Mutating a nanobody against a type III secretion co-chaperone

The target is an EscE/YscE/SsaE family type III secretion system needle protein co-chaperone from Candidatus Competibacteraceae.

Target sequence: MTSPQTAHCFPLEDELQADGQGVLRRLLLEDLSQQAAQIKRVLDGGVAPAEFERVYNLHNAINAAATVVEKVWQRFHPA

Starting nanobody, numbered sequentially rather than by an antibody scheme: DVQLQASGGGSVQAGGSLRLSCVASQNILSMIFLGWYRQVPGSQRERVALIVGGRTDLAGSVEGRFTISRDNAKNSIYLQMNNLKPEDSAVYYCRAASVKAYWGQGTQVTVSS

Co-folded model of the target and the binder:
């Protein structure tokens, strides 16, 4: 019984709320961006047809997680 | 659920060193966030150090003196504290988070001048 955004970031919500200077936000976004770039290189280099959908969905999920991190942080630190 | 056991605290003279350990009851490879916090009575807990992925960050007040690290084989997180100062005296807590977030029980660090 959780929203998709809350469920994916729920354990870090308190940490992002306390993250007034944005250090945790930055480190999370950098880590997710690095992971997304690695998956994109796999996609661009070609994957077996049987694996394509799984790898593509992983890439999308990583990018969605980054969006959630940013939106949750902004909710607690509006400016 | 994951249980965290913090240890390694104690009393030390200013300028000394201590190494805090935090042992997890489960594999820490799946943790998104690993960190150390400290608290002085009457104040809020403050984040001292964190690990996210392969990156670490230290609070400005301890940068250059403290190091956070992990040993995945031992399911352990460490805080190496060098050049300790009286203002570092506090109860230190480890934290790990993935789907759920967990706190260790605190370990007292006391630095005398």
């Amino acid at each position: 019984m959780t929203s998709p955004q809350t469920a994916h970031c729920f354990p870090l919500e308190d940490e992002l709320q306390a993250d007034g200077q944005g250090v945790l936000r930055r480190l999370l976004l950098e880590d997710l961006s690095q992971q997304a770039a690695q998956i994109k290189r796999v996609l661009d280099g070609g994957v077996a047809p049987a694996e394509f959908e799984r790898v593509y969905n992983l890439h999308n999920a990583i990018n969605a997680a980054a969006t959630v991190v940013e939106k949750v942080w902004q909710r607690f630190h509006p400016a | 659920d994951v249980q965290l056991q913090a240890s390694g605290g104690g009393s030390v003279q200013a300028g000394g060193s201590l190494r805090l350990s935090c042992v997890a009851s489960q594999n820490i490879l799946s943790m998104i966030f690993l960190g150390w916090y400290r608290q002085v009575p009457g104040s809020q807990r403050e984040r001292v150090a964190l690990i996210v992925g392969g990156r670490t960050d230290l609070a400005g007040s301890v940068e250059g003196r403290f190091t956070i690290s992990r040993d995945n084989a031992k399911n352990s997180i460490y805080l190496q504290m060098n050049n300790l100062k009286p203002e570092d005296s506090a109860v230190y807590y480890c934290r790990a988070a993935s789907v759920k977030a967990y706190w260790g029980q605190g370990t007292q660090v006391t630095v005398s001048s």

All structures and binding effects described here are predictions, not measurements.

The first mutant changes G to Y at position 53 and R to A at position 55, both in CDR2. The pair is predicted to be strongly affinity-reducing, and no reliable complex emerges. In the parent, the starting nanobody, G53 grazes the target's D31, while R55 lies against the target's L27 and E30, forms a salt bridge with E30 and hydrogen bonds to Q34. Alanine is too short to keep those bonds, and tyrosine may not fit where glycine sits. Either could be responsible, and both are dropped.

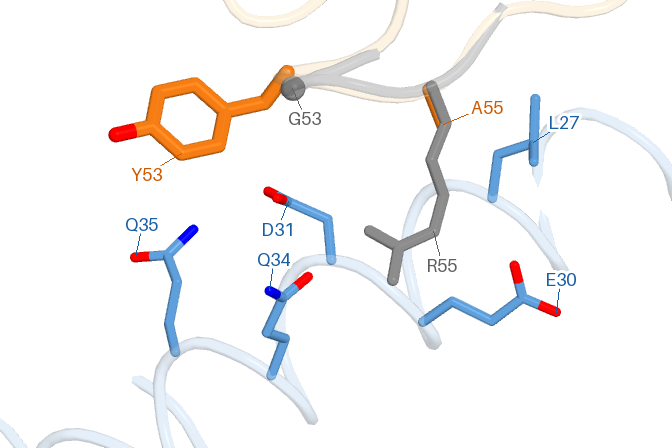
R55A and G53Y laid onto the parent's pose near target L27, E30, D31 and Q34, with old side chains gray, new ones orange and target residues blue. Throughout, dashed lines are the polar contacts of just the one model drawn; the discussion ignores those that don't recur across predictions.

Next come R to N at position 55 and D to G at position 57, again in CDR2. Predicted affinity for the target improves. N55 gives up the arginine's packing and salt bridge but keeps the hydrogen bond to the target's Q34. D57 rested against the target's V23, whereas G57 only brushes V23, R26 and L27. Elsewhere, the binder's Y37 gains a hydrogen bond to the target's E15. Removing a carboxylate from beside a nonpolar patch may help, although neither mutation is tested alone. The salt bridge to E30 appears dispensable, and this mutant becomes the parent.

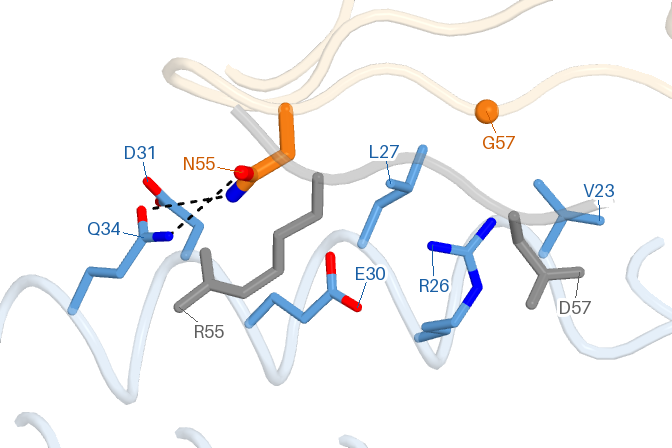
R55N and D57G with target V23, R26, L27, E30, D31 and Q34.

Changing G to A at position 53 and G to P at position 57 gives a variant predicted to perform far worse than the parent. It has no dependable pose. Both CDR2 glycines lie at the margin of the contact, G53 by the target's D31 and G57 by its V23, R26 and L27. Glycine allows backbone angles that other residues resist, and proline is especially restrictive, so the loop may no longer hold its shape. Both glycines stay.

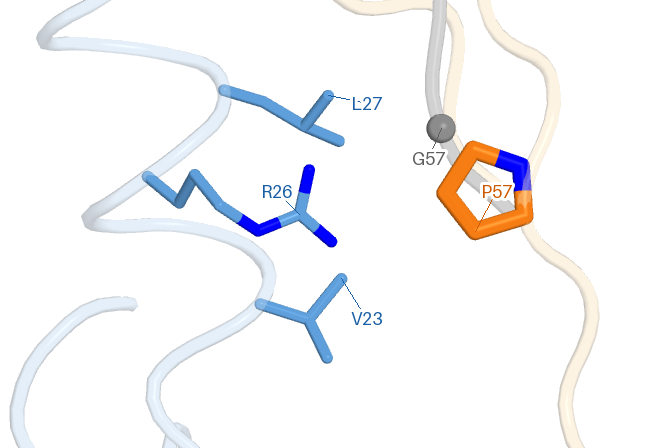
G57P with target V23, R26 and L27.

Should the binder carry L to I at position 50 and N to H at position 55, its affinity is expected to fall. In CDR2, I50 meets the same target residues as the leucine, L24 and L27. H55 keeps the hydrogen bond to the target's Q34 and adds packing against L27, E30 and D31. The contacts do not explain the decline, but they show that touching more of the target need not help. The parent is kept.

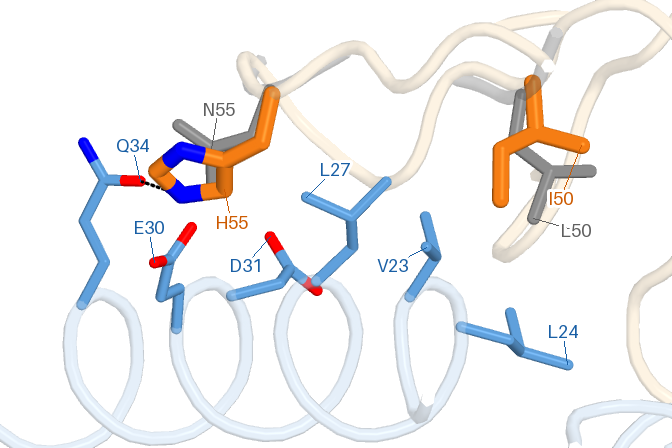
N55H and L50I with target V23, L24, L27, E30, D31 and Q34.

The mutant with K to H at position 100, in CDR3, looks like a wash in the prediction. The lysine skims the target's A7, H8 and P11, and the histidine skims H8 and P11. With so little contact, the side chain probably matters little, and K100 stays.

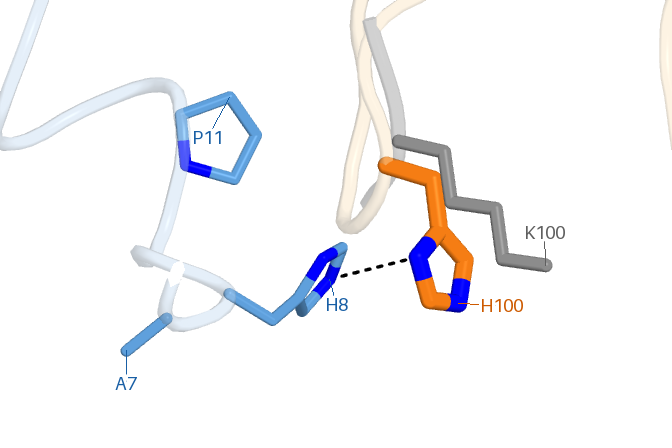
K100H with target A7, H8 and P11.

With A to L at position 97, also in CDR3, the binder is predicted to outperform the parent. The alanine sits against the target's P11, and the longer leucine reaches both P11 and L12. These are nonpolar residues, so the likely benefit is that more hydrophobic surface is buried. Because the mutation comes alone, the gain can be assigned to it. L97 is carried forward.

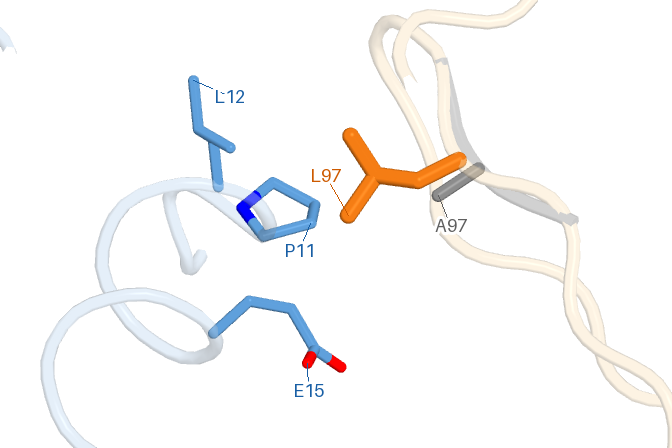
A97L with target P11, L12 and E15.

The next mutant combines G to P at position 57 in CDR2 with R to S at position 95 and L to W at position 97 in CDR3. The set is computed to be severely affinity-reducing, leaving no credible binding pose. Serine cannot replace the salt bridge from R95 to the target's E15. Tryptophan may be too bulky for the spot on the target's P11 and L12 that leucine fills, and proline may again distort the backbone near its V23 and L27. The causes cannot be separated, and none of the three is kept.

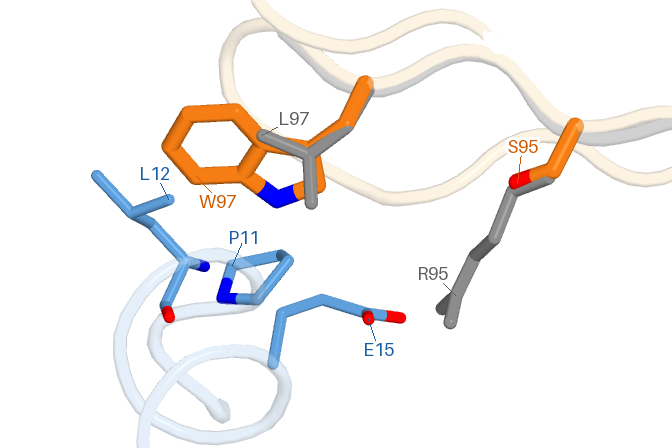
L97W and R95S laid onto the parent's pose, with target P11, L12 and E15.

A single mutation follows, L to K at position 50 in CDR2. Predicted affinity worsens sharply, and the complex can no longer be placed with confidence. The parent's L50 nestles against the target's L24 and L27. Lysine there would probably have to shed its water and bury a positive charge among hydrocarbon side chains, which is costly. L50 stays.

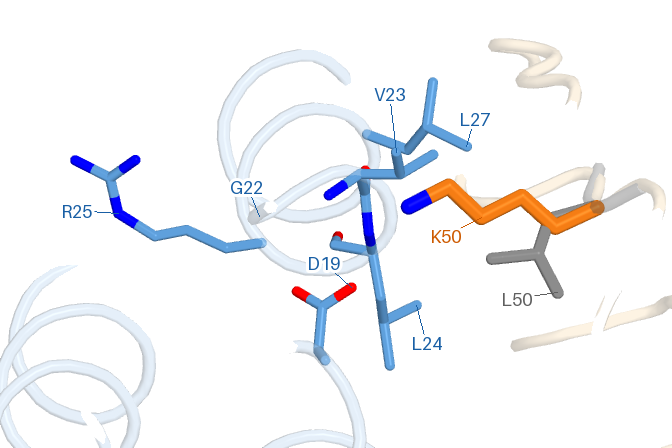
L50K laid onto the parent's pose, with target D19, V23, L24 and L27.

The variant with F to K at position 33, in CDR1, is predicted to perform worse than the parent. The phenylalanine lies against the target's E15 and L24. Lysine still touches L24 and forms a salt bridge with E15, and the binder's L97 now touches E15 too. Meanwhile, the binder's Y37 loses its hydrogen bond to E15, and its framework residue R47 loses both a salt bridge to E15 and a hydrogen bond to that residue's backbone. The new ion pair thus seems to replace existing bonds, while a thin, flexible chain probably covers the nonpolar surface less well than a ring. F33 is retained.

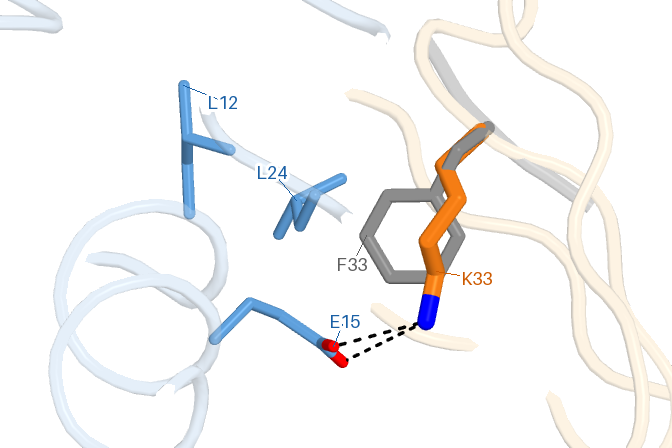
F33K with target L12, E15 and L24.

If the binder takes L to F at position 50 and N to Y at position 55, its predicted affinity falls. F50 adds the target's V23 to the contacts with L24 and L27. Y55 keeps the bond to the target's Q34 and leans on L27, E30 and D31. Between them in CDR2, V52 gains the target's L24 and loses D31, which suggests that the larger rings shift how the loop sits. Positions 50 and 55 have changed together both times, so neither can be singled out. The parent remains.

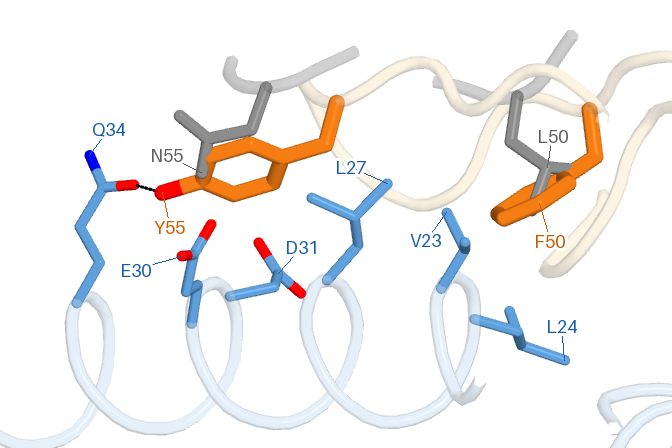
N55Y and L50F with target V23, L24, L27, E30, D31 and Q34.

Changing K to R at position 100 makes no real difference to predicted binding. Both side chains are positive, and both merely graze the target's P11 from CDR3. As with histidine, there seems to be little here to gain or lose, and the mutation is not adopted.

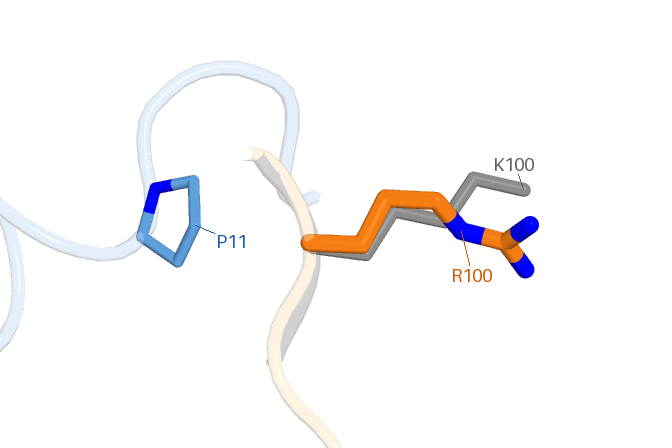
K100R with target P11.

With L to M at position 34 in CDR1 and L to Y at position 58 in CDR2, the binder is computed to outperform the parent. The binder's position 34 has no lasting contact with the target before or after. Position 58 goes from none to a light touch on the target's V23, while the binder's A101 stops packing against the target's P11. These small shifts do not account for the gain, which might instead come from how the nanobody supports its own loops. Both mutations join the parent.

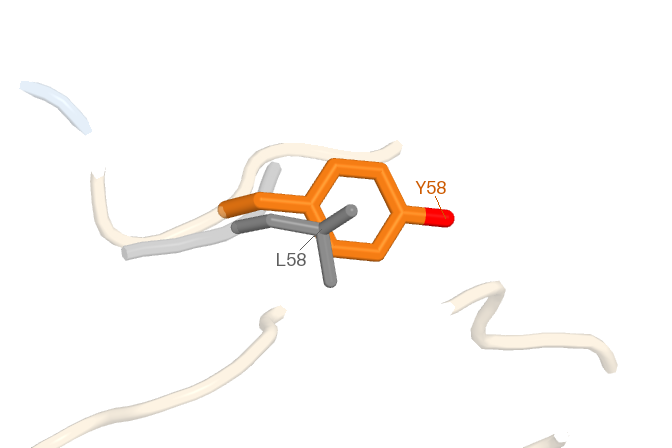
L58Y, with no target residue close enough to be drawn.

Changing L to S at position 29, in CDR1, is predicted to be affinity-neutral. Neither the leucine nor the small, polar serine engages the target consistently, which fits the lack of effect. The parent is unchanged.

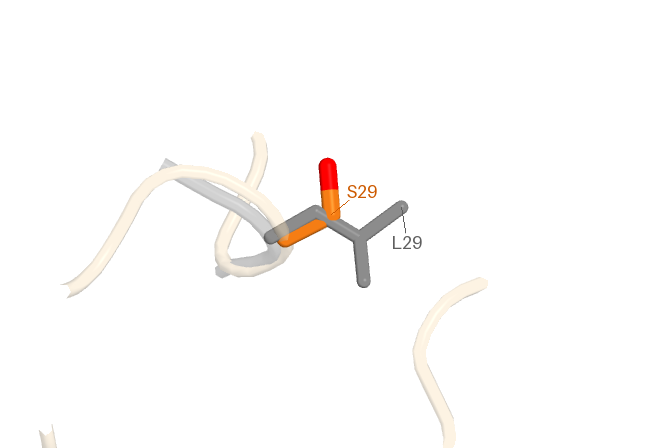
L29S, with no target residue close enough to be drawn.

The neighbouring mutation is S to L at position 30. Predicted affinity is maintained. This CDR1 position also makes no stable contact in either form, so the added hydrophobic side chain apparently has nothing on the target to cover. The serine stays.

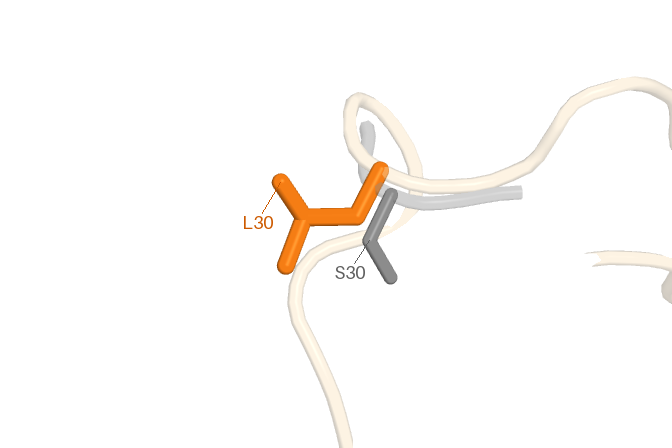
S30L, with no target residue close enough to be drawn.

A CDR3 variant with S to L at position 98, V to D at position 99 and A to P at position 101 is predicted to perform better than the parent. Position 98 stays clear of the target, and D99 brushes the target's P11 as the valine did. A101 grazed P11, and P101 grazes both P11 and E15. The binder's Y37 and R47 lose their bonds to the target's E15, as they did with K33, so those bonds seem not to be essential. The contacts offer no clear reason for the gain. Proline may stiffen the loop in a useful shape, but no mutant isolates it. All three mutations are carried forward.

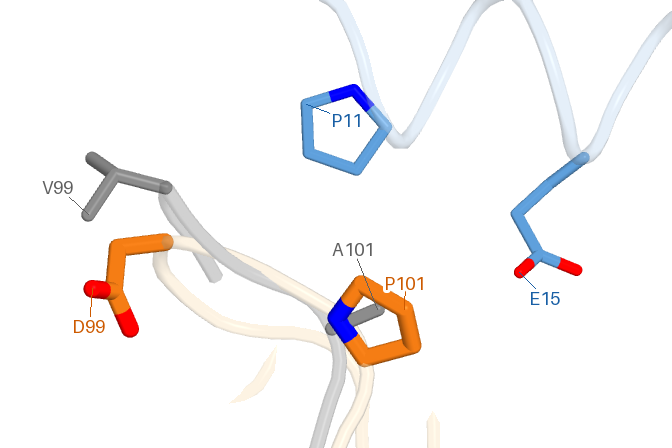
A101P and V99D with target P11 and E15.

Should the binder carry Y to R at position 58, its affinity is expected to drop. The tyrosine in CDR2 lightly touches the target's V23, whereas arginine makes no persistent contact. That loss is small, so the ring may also help to support the loop, or a positive charge may be unwelcome here. Y58 is kept.

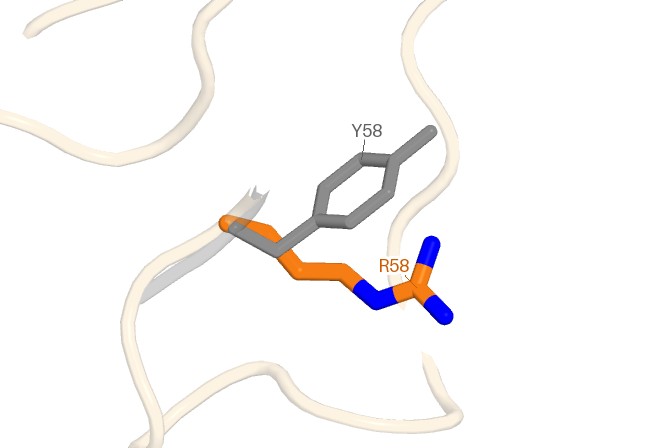
Y58R, with no target residue close enough to be drawn.

The mutant pairing S to L at position 30 with K to R at position 100 looks about even with the parent in the prediction. Position 30 in CDR1 still stays off the target, and position 100 in CDR3 still just skims the target's P11. Each mutation was neutral alone, and together they add nothing, so the parent stands.

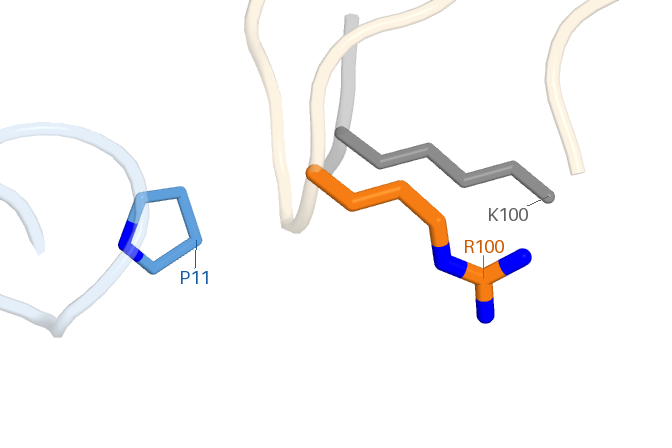
K100R with target P11.

The best design overall carries L to M at position 34, R to N at 55, D to G at 57, L to Y at 58, A to L at 97, S to L at 98, V to D at 99 and A to P at 101. It is predicted to bind far better than the starting nanobody, and its interface is modelled with confidence.

Final sequence: DVQLQASGGGSVQAGGSLRLSCVASQNILSMIFMGWYRQVPGSQRERVALIVGGNTGYAGSVEGRFTISRDNAKNSIYLQMNNLKPEDSAVYYCRALLDKPYWGQGTQVTVSS

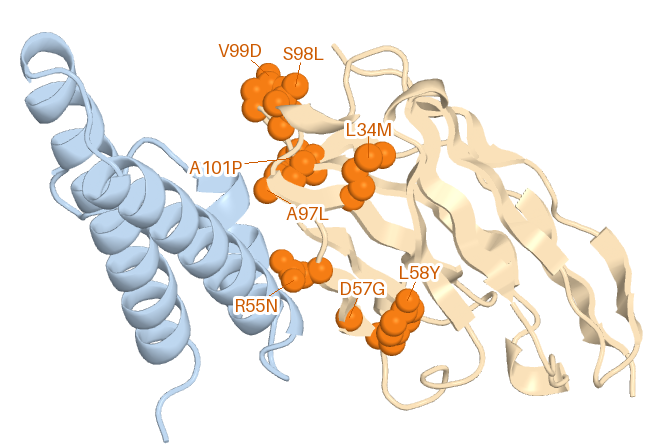
The whole final complex, with the target pale blue, the binder pale orange and the side chains that differ from the start as orange spheres.

Against this target, the predictions favor nonpolar side chains covering its helical leucines. The binder's F33 lies on the target's L24 and E15, L50 on L24 and L27, V52 on L27, L28 and D31, and L97 on L12. Leucine at 97 is the one improvement traced to a single mutation. Around this core, the favored designs keep binder arginines at 47 and 95, paired with the target's D19 and E15 respectively, and a compact hydrogen-bonding residue at 55 for the target's Q34. They also have glycines at 53 and 57, tyrosine at 58 and the CDR3 combination of L98, D99 and P101, although most of these preferences rest on grouped mutations.

The predictions argue against lysine at binder positions 33 and especially 50, and against arginine at 58. With less certainty about the individual culprit, they also disfavor replacing G53, putting proline at 57, changing L50 alongside a ring at 55, and combining the loss of R95 with tryptophan at 97. The substitutions tried at 29, 30 and 100 make little predicted difference. Well-fitted hydrophobic packing on the target's L12, L24 and L27 appears to be worth more than simply adding contacts or charges.